Edits to an antibody Fv directed at a Gordonia dehydratase domain

Target, a FAS1-like dehydratase domain-containing protein from Gordonia: MDSLVEGLSYAIDDVVVDPEHVAEFSAILGAPDDVVPPSYFNVVLMGVVREFVMSGAVPHHGVVHTAEAATYKRTLRLGEVVSTTLEVTTVRRRAGAVQVVTTTTVSAPDEPEIAVVTTTIAFEEEGAAADE

Starting Fv: VH: DVQLQESGPSLVKPSQTLSLTCSVTGDSHRRTSVSWIRKFPGNRLEYMGFVDAQGIIRYNPSLKSRISITRDTSKNQYYLDLNSVTTEDTATYYCANLRLSYWGQGTLVTVSA VL: DIVLTQSPATLSVTPGNSVSLSCRASQSVGNNLHWYQQKSHESPRLLIKYASTLESGIPSRFSGSGSGTDFTLSINSVETEDFGMYFCQQRNGYPYTFGGGTKLEIK

Predicted structure:
């Protein structure tokens, strides 16, 4: 299992903005299927977030999302292939509480940051000593 | 970087299932995709299908009734099954990433009685 | 399916000369057209991505141009290691398809 430290990162290359999958996604939302809805960024980013969660670096329970900020330079395009990264940019530990900031990026060829999402989570560290 | 290697039998009898494995090695913190491509005698290339890094699977419609692509993410292995093969399925089979920037070495599979 | 037609089927060239290989699509593929080299007993190697972008590690004598339906791979001053098969591939429409290839051989 991975240790939760600043600089811990995950990447997923070759995420396809697949026209059939976008159409299925848009149908669920009741949205047009001839453009990629902006919310599809959540679908694209889900994989690298899942890698982080499944890494064992954070607990599977008792995790609270306390903040999120996002910047999008453009929407995704049908048929586009993008890469995603998640990096742990801050880890703060105090008396059995842990606060983590992650920075998640979507990039395309020659476009290093078409989306940047910063997420803050917090949880109680398992087995924290009461006398600390 | 990512390295890919195909494995499986080199000879398969007609009507059987051709089963191949693509083993992917590289950075454990970097996931990628797998495509299956075959090259027939006479230098014709056919894109068979892919599984992208998030698990979306697409098959070439010409093979859809016979093809299955699966993965075991814990082993970083990807599997190709092609059912009901004939001698026309004789080809060199490659795995690659979706962008085809990394290719395995290829494995020749002969379908013969 | 989108059909990619490569011409010529075979191109004979003396090392040092320059050549151009054609790939034509049956419908527009935008810039989602890629070029590969395959030498005897080797796996294909990506040369040009997205019509004109040179892949890292590929010599600058290779270049690509075109968009939509007409694409060209150019090799400036062919070297002896350049002989082999060249394929174009589109990823604009599924299924993804390859051209029939151009064999580059010594004259």
């Amino acid at each position: 299992m991975d240790s939760l430290v600043e600089g811990l990162s995950y990447a997923i290359d070759d995420v396809v903005v697949d026209p059939e999958h976008v159409a299925e996604f848009s149908a669920i939302l009741g949205a047009p299927d001839d453009v990629v809805p902006p919310s599809y960024f959540n679908v694209v980013l889900m994989g690298v977030v899942r890698e982080f969660v499944m890494s064992g670096a954070v607990p599977h329970h008792g995790v609270v999302h306390t903040a999120e900020a996002a910047t999008y330079k453009r929407t995704l395009r049908l048929g586009e292939v993008v890469s995603t990264t998640l990096e742990v940019t801050t880890v703060r530990r105090r008396a059995g509480a842990v606060q983590v900031v992650t920075t998640t990026t979507v990039s395309a060829p020659d476009e290093p940051e078409i989306a940047v999402v910063t997420t803050t989570i917090a949880f109680e560290e398992e087995g924290a000593a009461a006398d600390e | 970087d990512v390295q890919l290697q195909e494995s499986g039998p080199s000879l398969v009898k007609p009507s059987q299932t051709l089963s191949l494995t693509c083993s992917v090695t590289g950075d454990s913190h970097r996931r990628t995709s797998v495509s299956w491509i075959r090259k027939f005698p006479g230098n014709r290339l056919e894109y068979m299908g892919f599984v992208d890094a998030q698990g979306i699977i697409r098959y070439n419609p010409s093979l859809k009734s016979r093809i299955s692509i699966t993965r075991d993410t814990s082993k970083n292995q990807y599997y190709l099954d092609l059912n009901s093969v004939t001698t026309e399925d004789t080809a060199t089979y490659y795995c690659a990433n979706l962008r085809l920037s990394y290719w395995g070495q290829g494995t020749l599979v002969t379908v013969s009685a | 399916d989108i059909v990619l037609t490569q011409s010529p089927a075979t191109l004979s060239v003396t090392p040092g000369n320059s050549v151009s290989l054609s790939c034509r699509a049956s419908q527009s593929v935008g810039n989602n057209l890629h070029w590969y080299q395959q030498k005897s007993h080797e796996s294909p190697r990506l040369l040009i991505k997205y019509a004109s972008t040179l892949e890292s590690g590929i010599p600058s004598r290779f270049s690509g141009s075109g968009s939509g339906t007409d694409f060209t791979l150019s090799i400036n001053s062919v070297e002896t290691e350049d002989f082999g098969m060249y394929f174009c591939q589109q990823r604009n429409g599924y299924p993804y398809t390859f051209g029939g290839g151009t064999k580059l051989e010594i004259k």

The site centred on target residues L8 to V16, a largely strand segment interrupted by a loop at D13 and D14. Around it lay D2, D18, E20, H21, E51, V81 and P109. Binder residues are marked HC (heavy chain) or LC (light chain), numbered sequentially along each; unmarked residues are the target's. All structures and binding effects were computational predictions, not measurements. Each mutant was made from the working design, the best so far.

1. The mutant bearing HC H29R and LC R91D was predicted to engage the target more tightly than the starting design. The histidine had hydrogen-bonded to D2 and the S9 backbone. Arginine lost the S9 bond but formed a salt bridge with D2 and lay against L8 as well as Y10, plausibly helped by its length and charge. Neither residue at LC 91 made steady contact, though its contribution could not be separated. Both edits were kept.

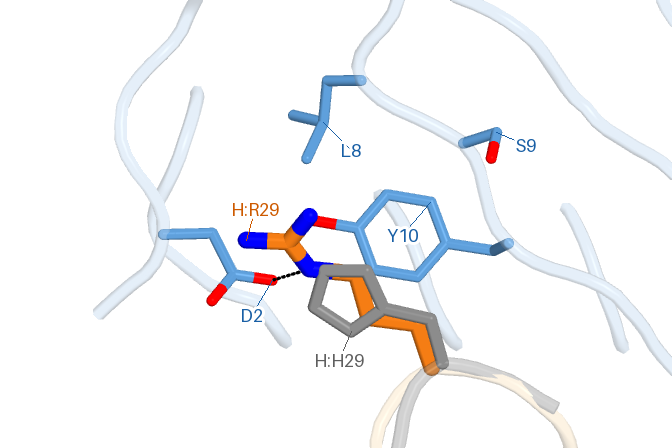
HC H29R beside D2, L8, S9 and Y10, with the old side chain gray, the new one orange and target residues blue. These views use one predicted model apiece and draw its polar contacts as dashes; some don't hold up in repeat predictions, and the text doesn't count them.

2. Next to the working design, the HC N97D, HC L98F mutant was predicted to bind far worse. Phenylalanine added V16 to leucine's contacts with D14 and V81. However, aspartate put a negative charge near D14, which asparagine had only grazed, and HC S33 lost its bond to the D14 side chain. Repulsion was a likely contributor.

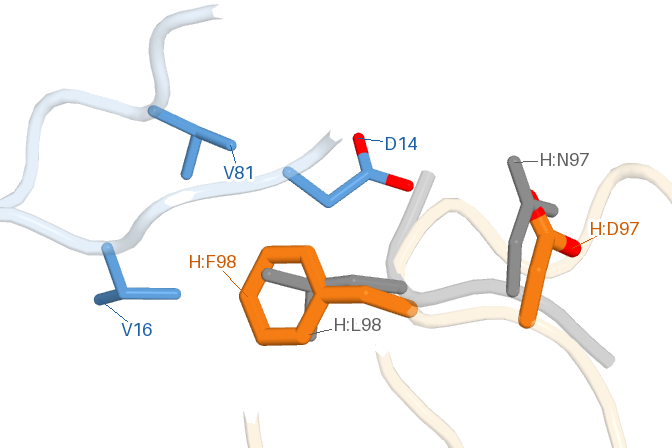
HC N97D and HC L98F with D14, V16 and V81.

3. Put simply, HC S33K with HC I56H made the modelled binder stick far less tightly. Serine had hydrogen-bonded to D14, and isoleucine had rested on D18 and H21. No reliable pose emerged, leaving the cause uncertain; lysine suited D14 in charge but may have been too long.

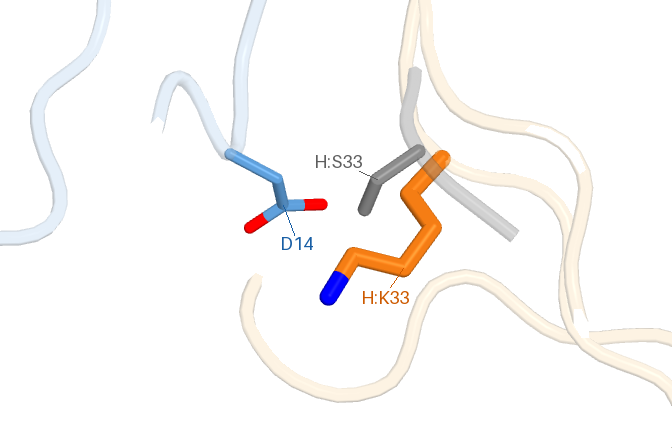
HC S33K near D14.

4. With HC D52H and HC I56K, the complex was expected to be far less stable. The edits replaced an aspartate bonded to the V16 backbone and the isoleucine against D18 and H21. The mutant could not be placed with confidence, so its contacts offered no explanation.

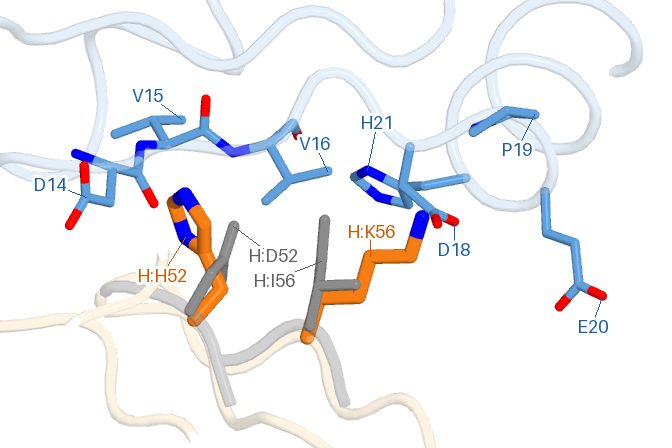
HC D52H and HC I56K laid onto the earlier pose, with D14 to V16 and D18 to H21.

5. The binder bearing HC S33D and LC Y50F was predicted to engage the target far less tightly than the working design, and its pose was unresolved. Aspartate in place of the serine bonded to D14 could have introduced repulsion, while phenylalanine removed only the hydroxyl from the ring touching P109.

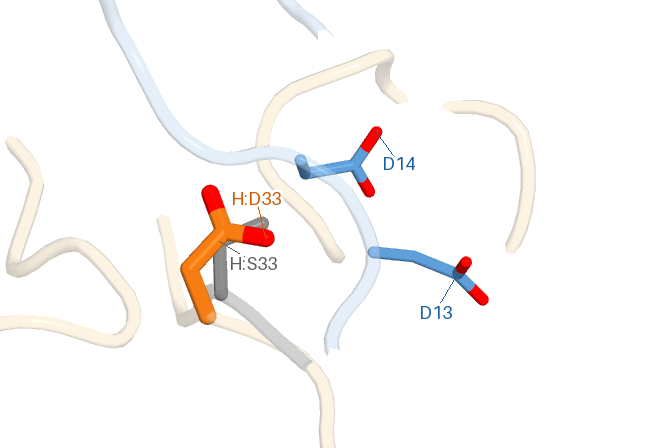
HC S33D near D13 and D14.

6. The HC R29K, HC R99F mutant was computed to bind far worse, without a dependable pose. Lysine preserved the charge facing D2. Phenylalanine, however, could reproduce neither the salt bridge from HC R99 to D14 nor its hydrogen bond to the V81 backbone, a possible reason for the loss.

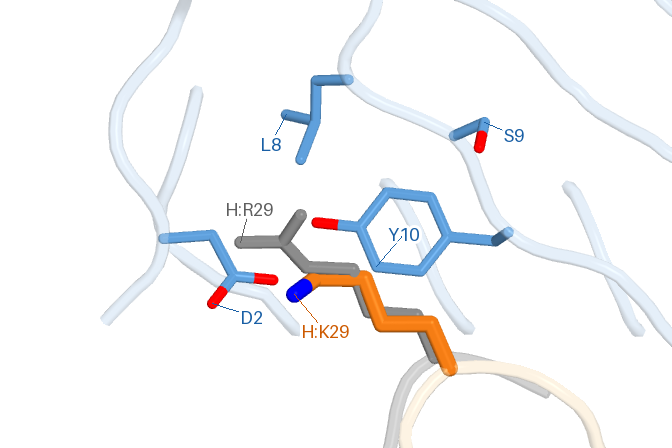
HC R29K with D2, L8, S9 and Y10.

7. Together, HC R31L and HC L98G greatly weakened the predicted hold on the target. HC L31 retained the backbone bonds to A11 and D13 but lost the E51 salt bridge and the I12 contact. Glycine gave up leucine's packing against D14 and V81, and HC R99 lost its bond to V81. Either edit could have been responsible.

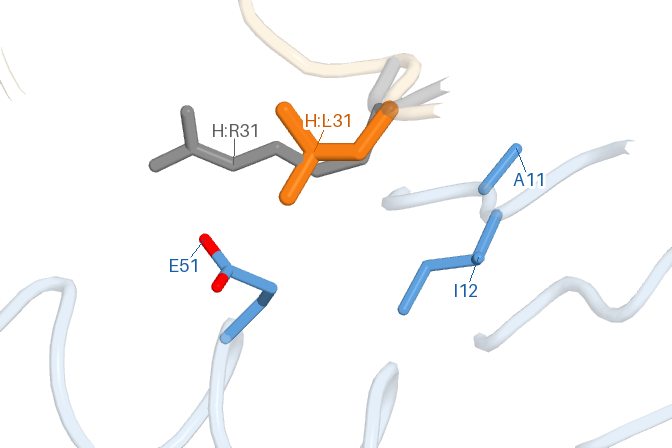
HC R31L with A11, I12 and E51.

8. Once the binder acquired HC A53G and HC Q54L, the modelled complex was more stable. Alanine had only brushed I12 to D14, whereas glycine formed a backbone-to-backbone hydrogen bond with D14, perhaps by allowing a closer approach. Leucine gave up glutamine's bond to the V44 backbone but packed against I12 as well as V15, a good chemical match for these nonpolar residues. Both edits were carried forward.

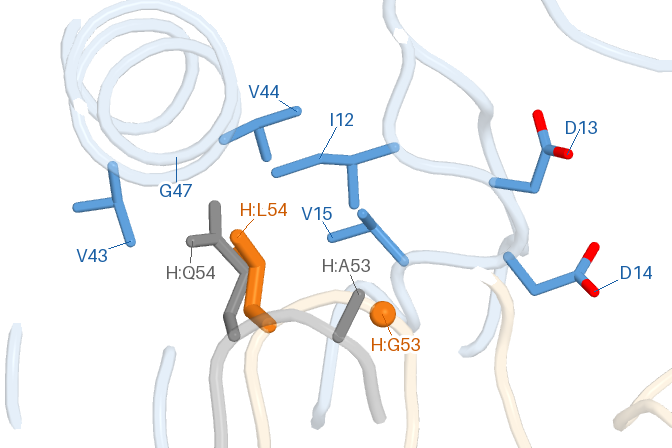
HC A53G and HC Q54L with I12 to V15, V43, V44 and G47.

9. The mutant bearing HC R58L and LC Y50R was predicted to engage the target less tightly than the working design. HC R58 had formed a salt bridge with D18, while leucine made no lasting contact. LC R50 stayed against P109 and gained a salt bridge with D110, which apparently did not compensate.

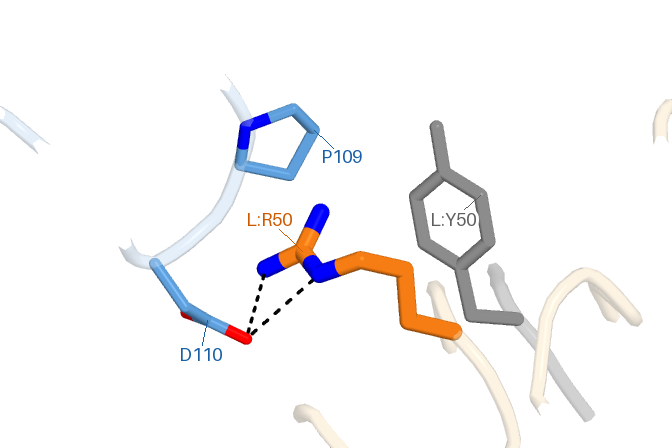
LC Y50R with P109 and D110.

10. Next to the working design, the HC L54Q, HC R99Y mutant was expected to bind far worse. Glutamine touched V15 but no longer I12. Tyrosine still lay against D14 and V81, but lacked arginine's salt bridge, its bond to the V81 backbone and its P109 contact. As in mutant 6, an aromatic ring seemed a poor substitute, although neither mutant isolated it.

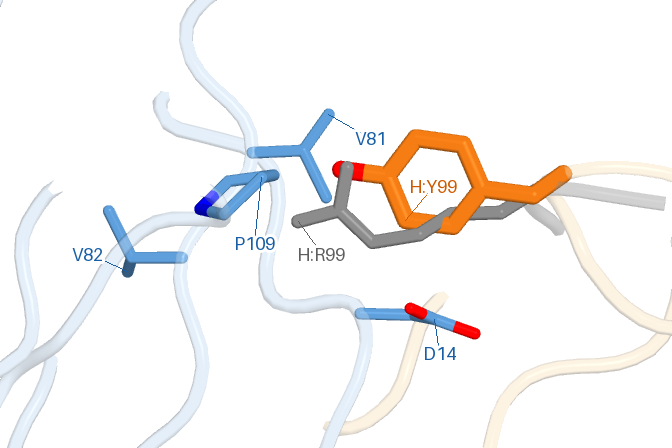
HC R99Y with D14, V81, V82 and P109.

11. HC T32F with HC I56L made the modelled binder stick more tightly. Phenylalanine, like threonine, scarcely touched the target, and leucine kept the contact with D18 but not H21. Elsewhere, HC G53 gained a backbone bond to D13, HC R31 packed against E51, and HC R29 exchanged its D2 salt bridge for a bond to the S9 backbone. The benefit may therefore have come indirectly, from resettled loops. Both edits were retained.

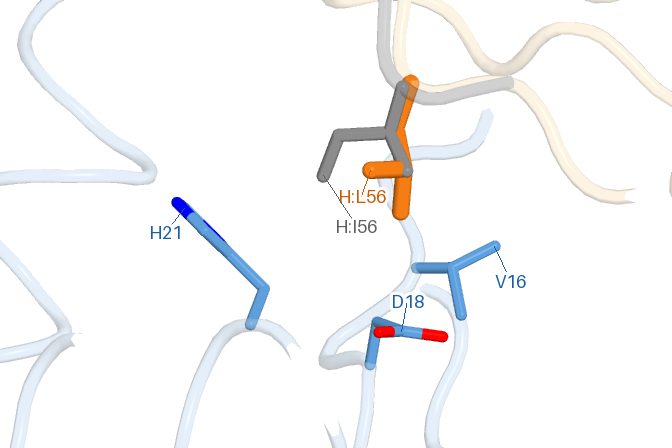
HC I56L with V16, D18 and H21.

12. With HC G53S and LC Y50H, the complex was predicted to be far less stable. Serine still hydrogen-bonded to the D13 and D14 backbone and also touched I12, while histidine remained against P109. These contacts did not account for the drop.

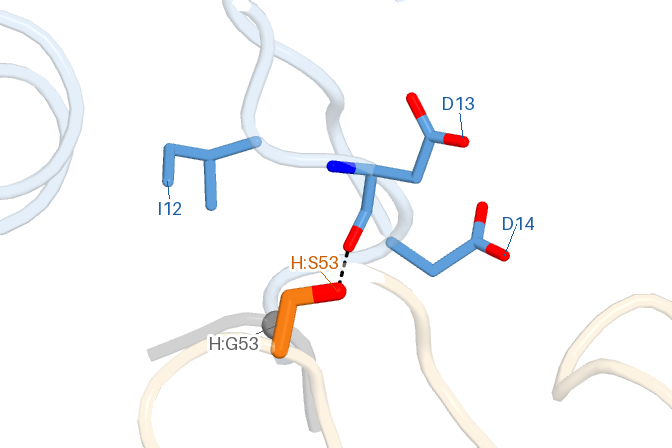
HC G53S with I12, D13 and D14.

13. The binder bearing HC R29L and HC D52I was computed to engage the target far less tightly, and no trustworthy pose was found. The original side chains had hydrogen-bonded to the backbone of S9 and V16, respectively. Nonpolar replacements could not do so, which may have mattered.

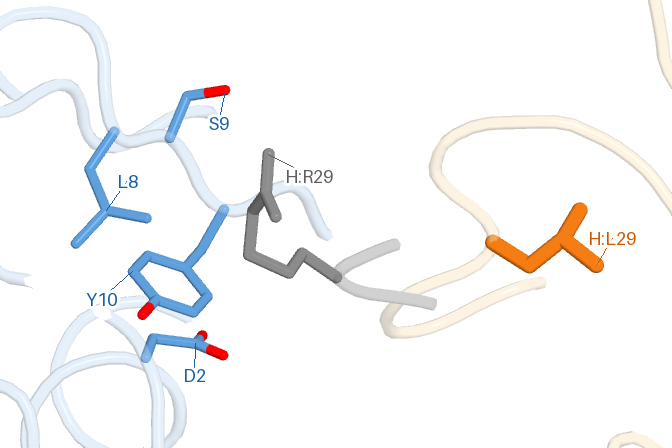
HC R29L laid onto the earlier pose, with D2, L8, S9 and Y10.

14. The HC R31T, LC Y50V mutant was predicted to bind about as well as the working design. Threonine lost the E51 salt bridge but kept the backbone bonds to A11 and D13 and the I12 contact. Valine left P109 and only grazed D110. Neither the salt bridge nor the tyrosine therefore seemed essential, pointing to the lost I12 contact or HC L98G in mutant 7. The working design was unchanged.

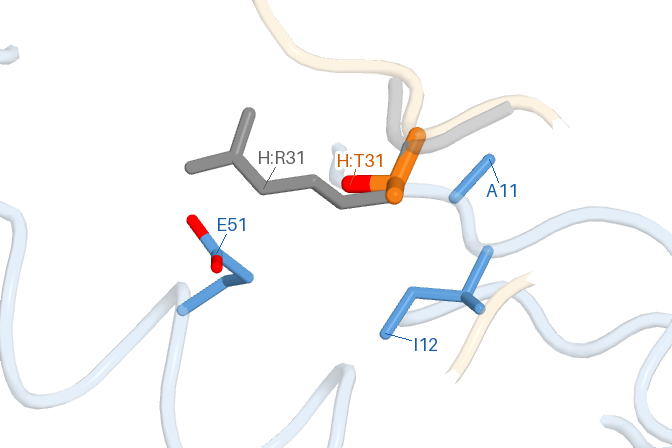
HC R31T with A11, I12 and E51.

The best design was mutant 11, carrying HC H29R, T32F, A53G, Q54L and I56L with LC R91D. It had a confidently modelled interface and was predicted to bind far better than the starting Fv.

Final Fv: VH: DVQLQESGPSLVKPSQTLSLTCSVTGDSRRRFSVSWIRKFPGNRLEYMGFVDGLGLIRYNPSLKSRISITRDTSKNQYYLDLNSVTTEDTATYYCANLRLSYWGQGTLVTVSA VL: DIVLTQSPATLSVTPGNSVSLSCRASQSVGNNLHWYQQKSHESPRLLIKYASTLESGIPSRFSGSGSGTDFTLSINSVETEDFGMYFCQQDNGYPYTFGGGTKLEIK

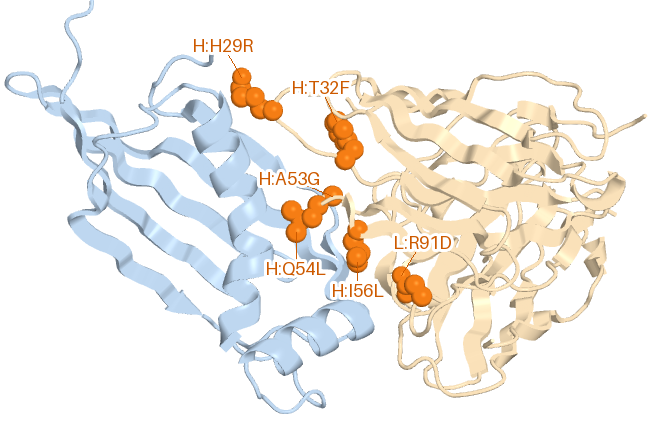
The final complex, with the target pale blue, the binder pale orange and side chains differing from the start as orange spheres.

Because edits came in pairs, preferences at single positions remained inferences. Overall, the predictions favored a heavy chain that followed the target backbone from S9 to V16, hydrogen-bonding through the main chain of HC 29, 31 and 53 and the side chains of HC R29 and HC D52. They favored glycine at HC 53, a small hydroxyl at HC 33 beside D14, and leucines at HC 54 against I12 and V15, HC 56 against D18, and HC 98 against V16 and V81. Arginines at HC 30, 58 and 99 matched the acidic D13, D18/E20 and D14, respectively, while HC 31 and LC 50 appeared more tolerant. The predictions argued against new negative charge near D14, aromatics at HC 99, and replacing HC S33, HC D52 or HC L98 with the residues tried.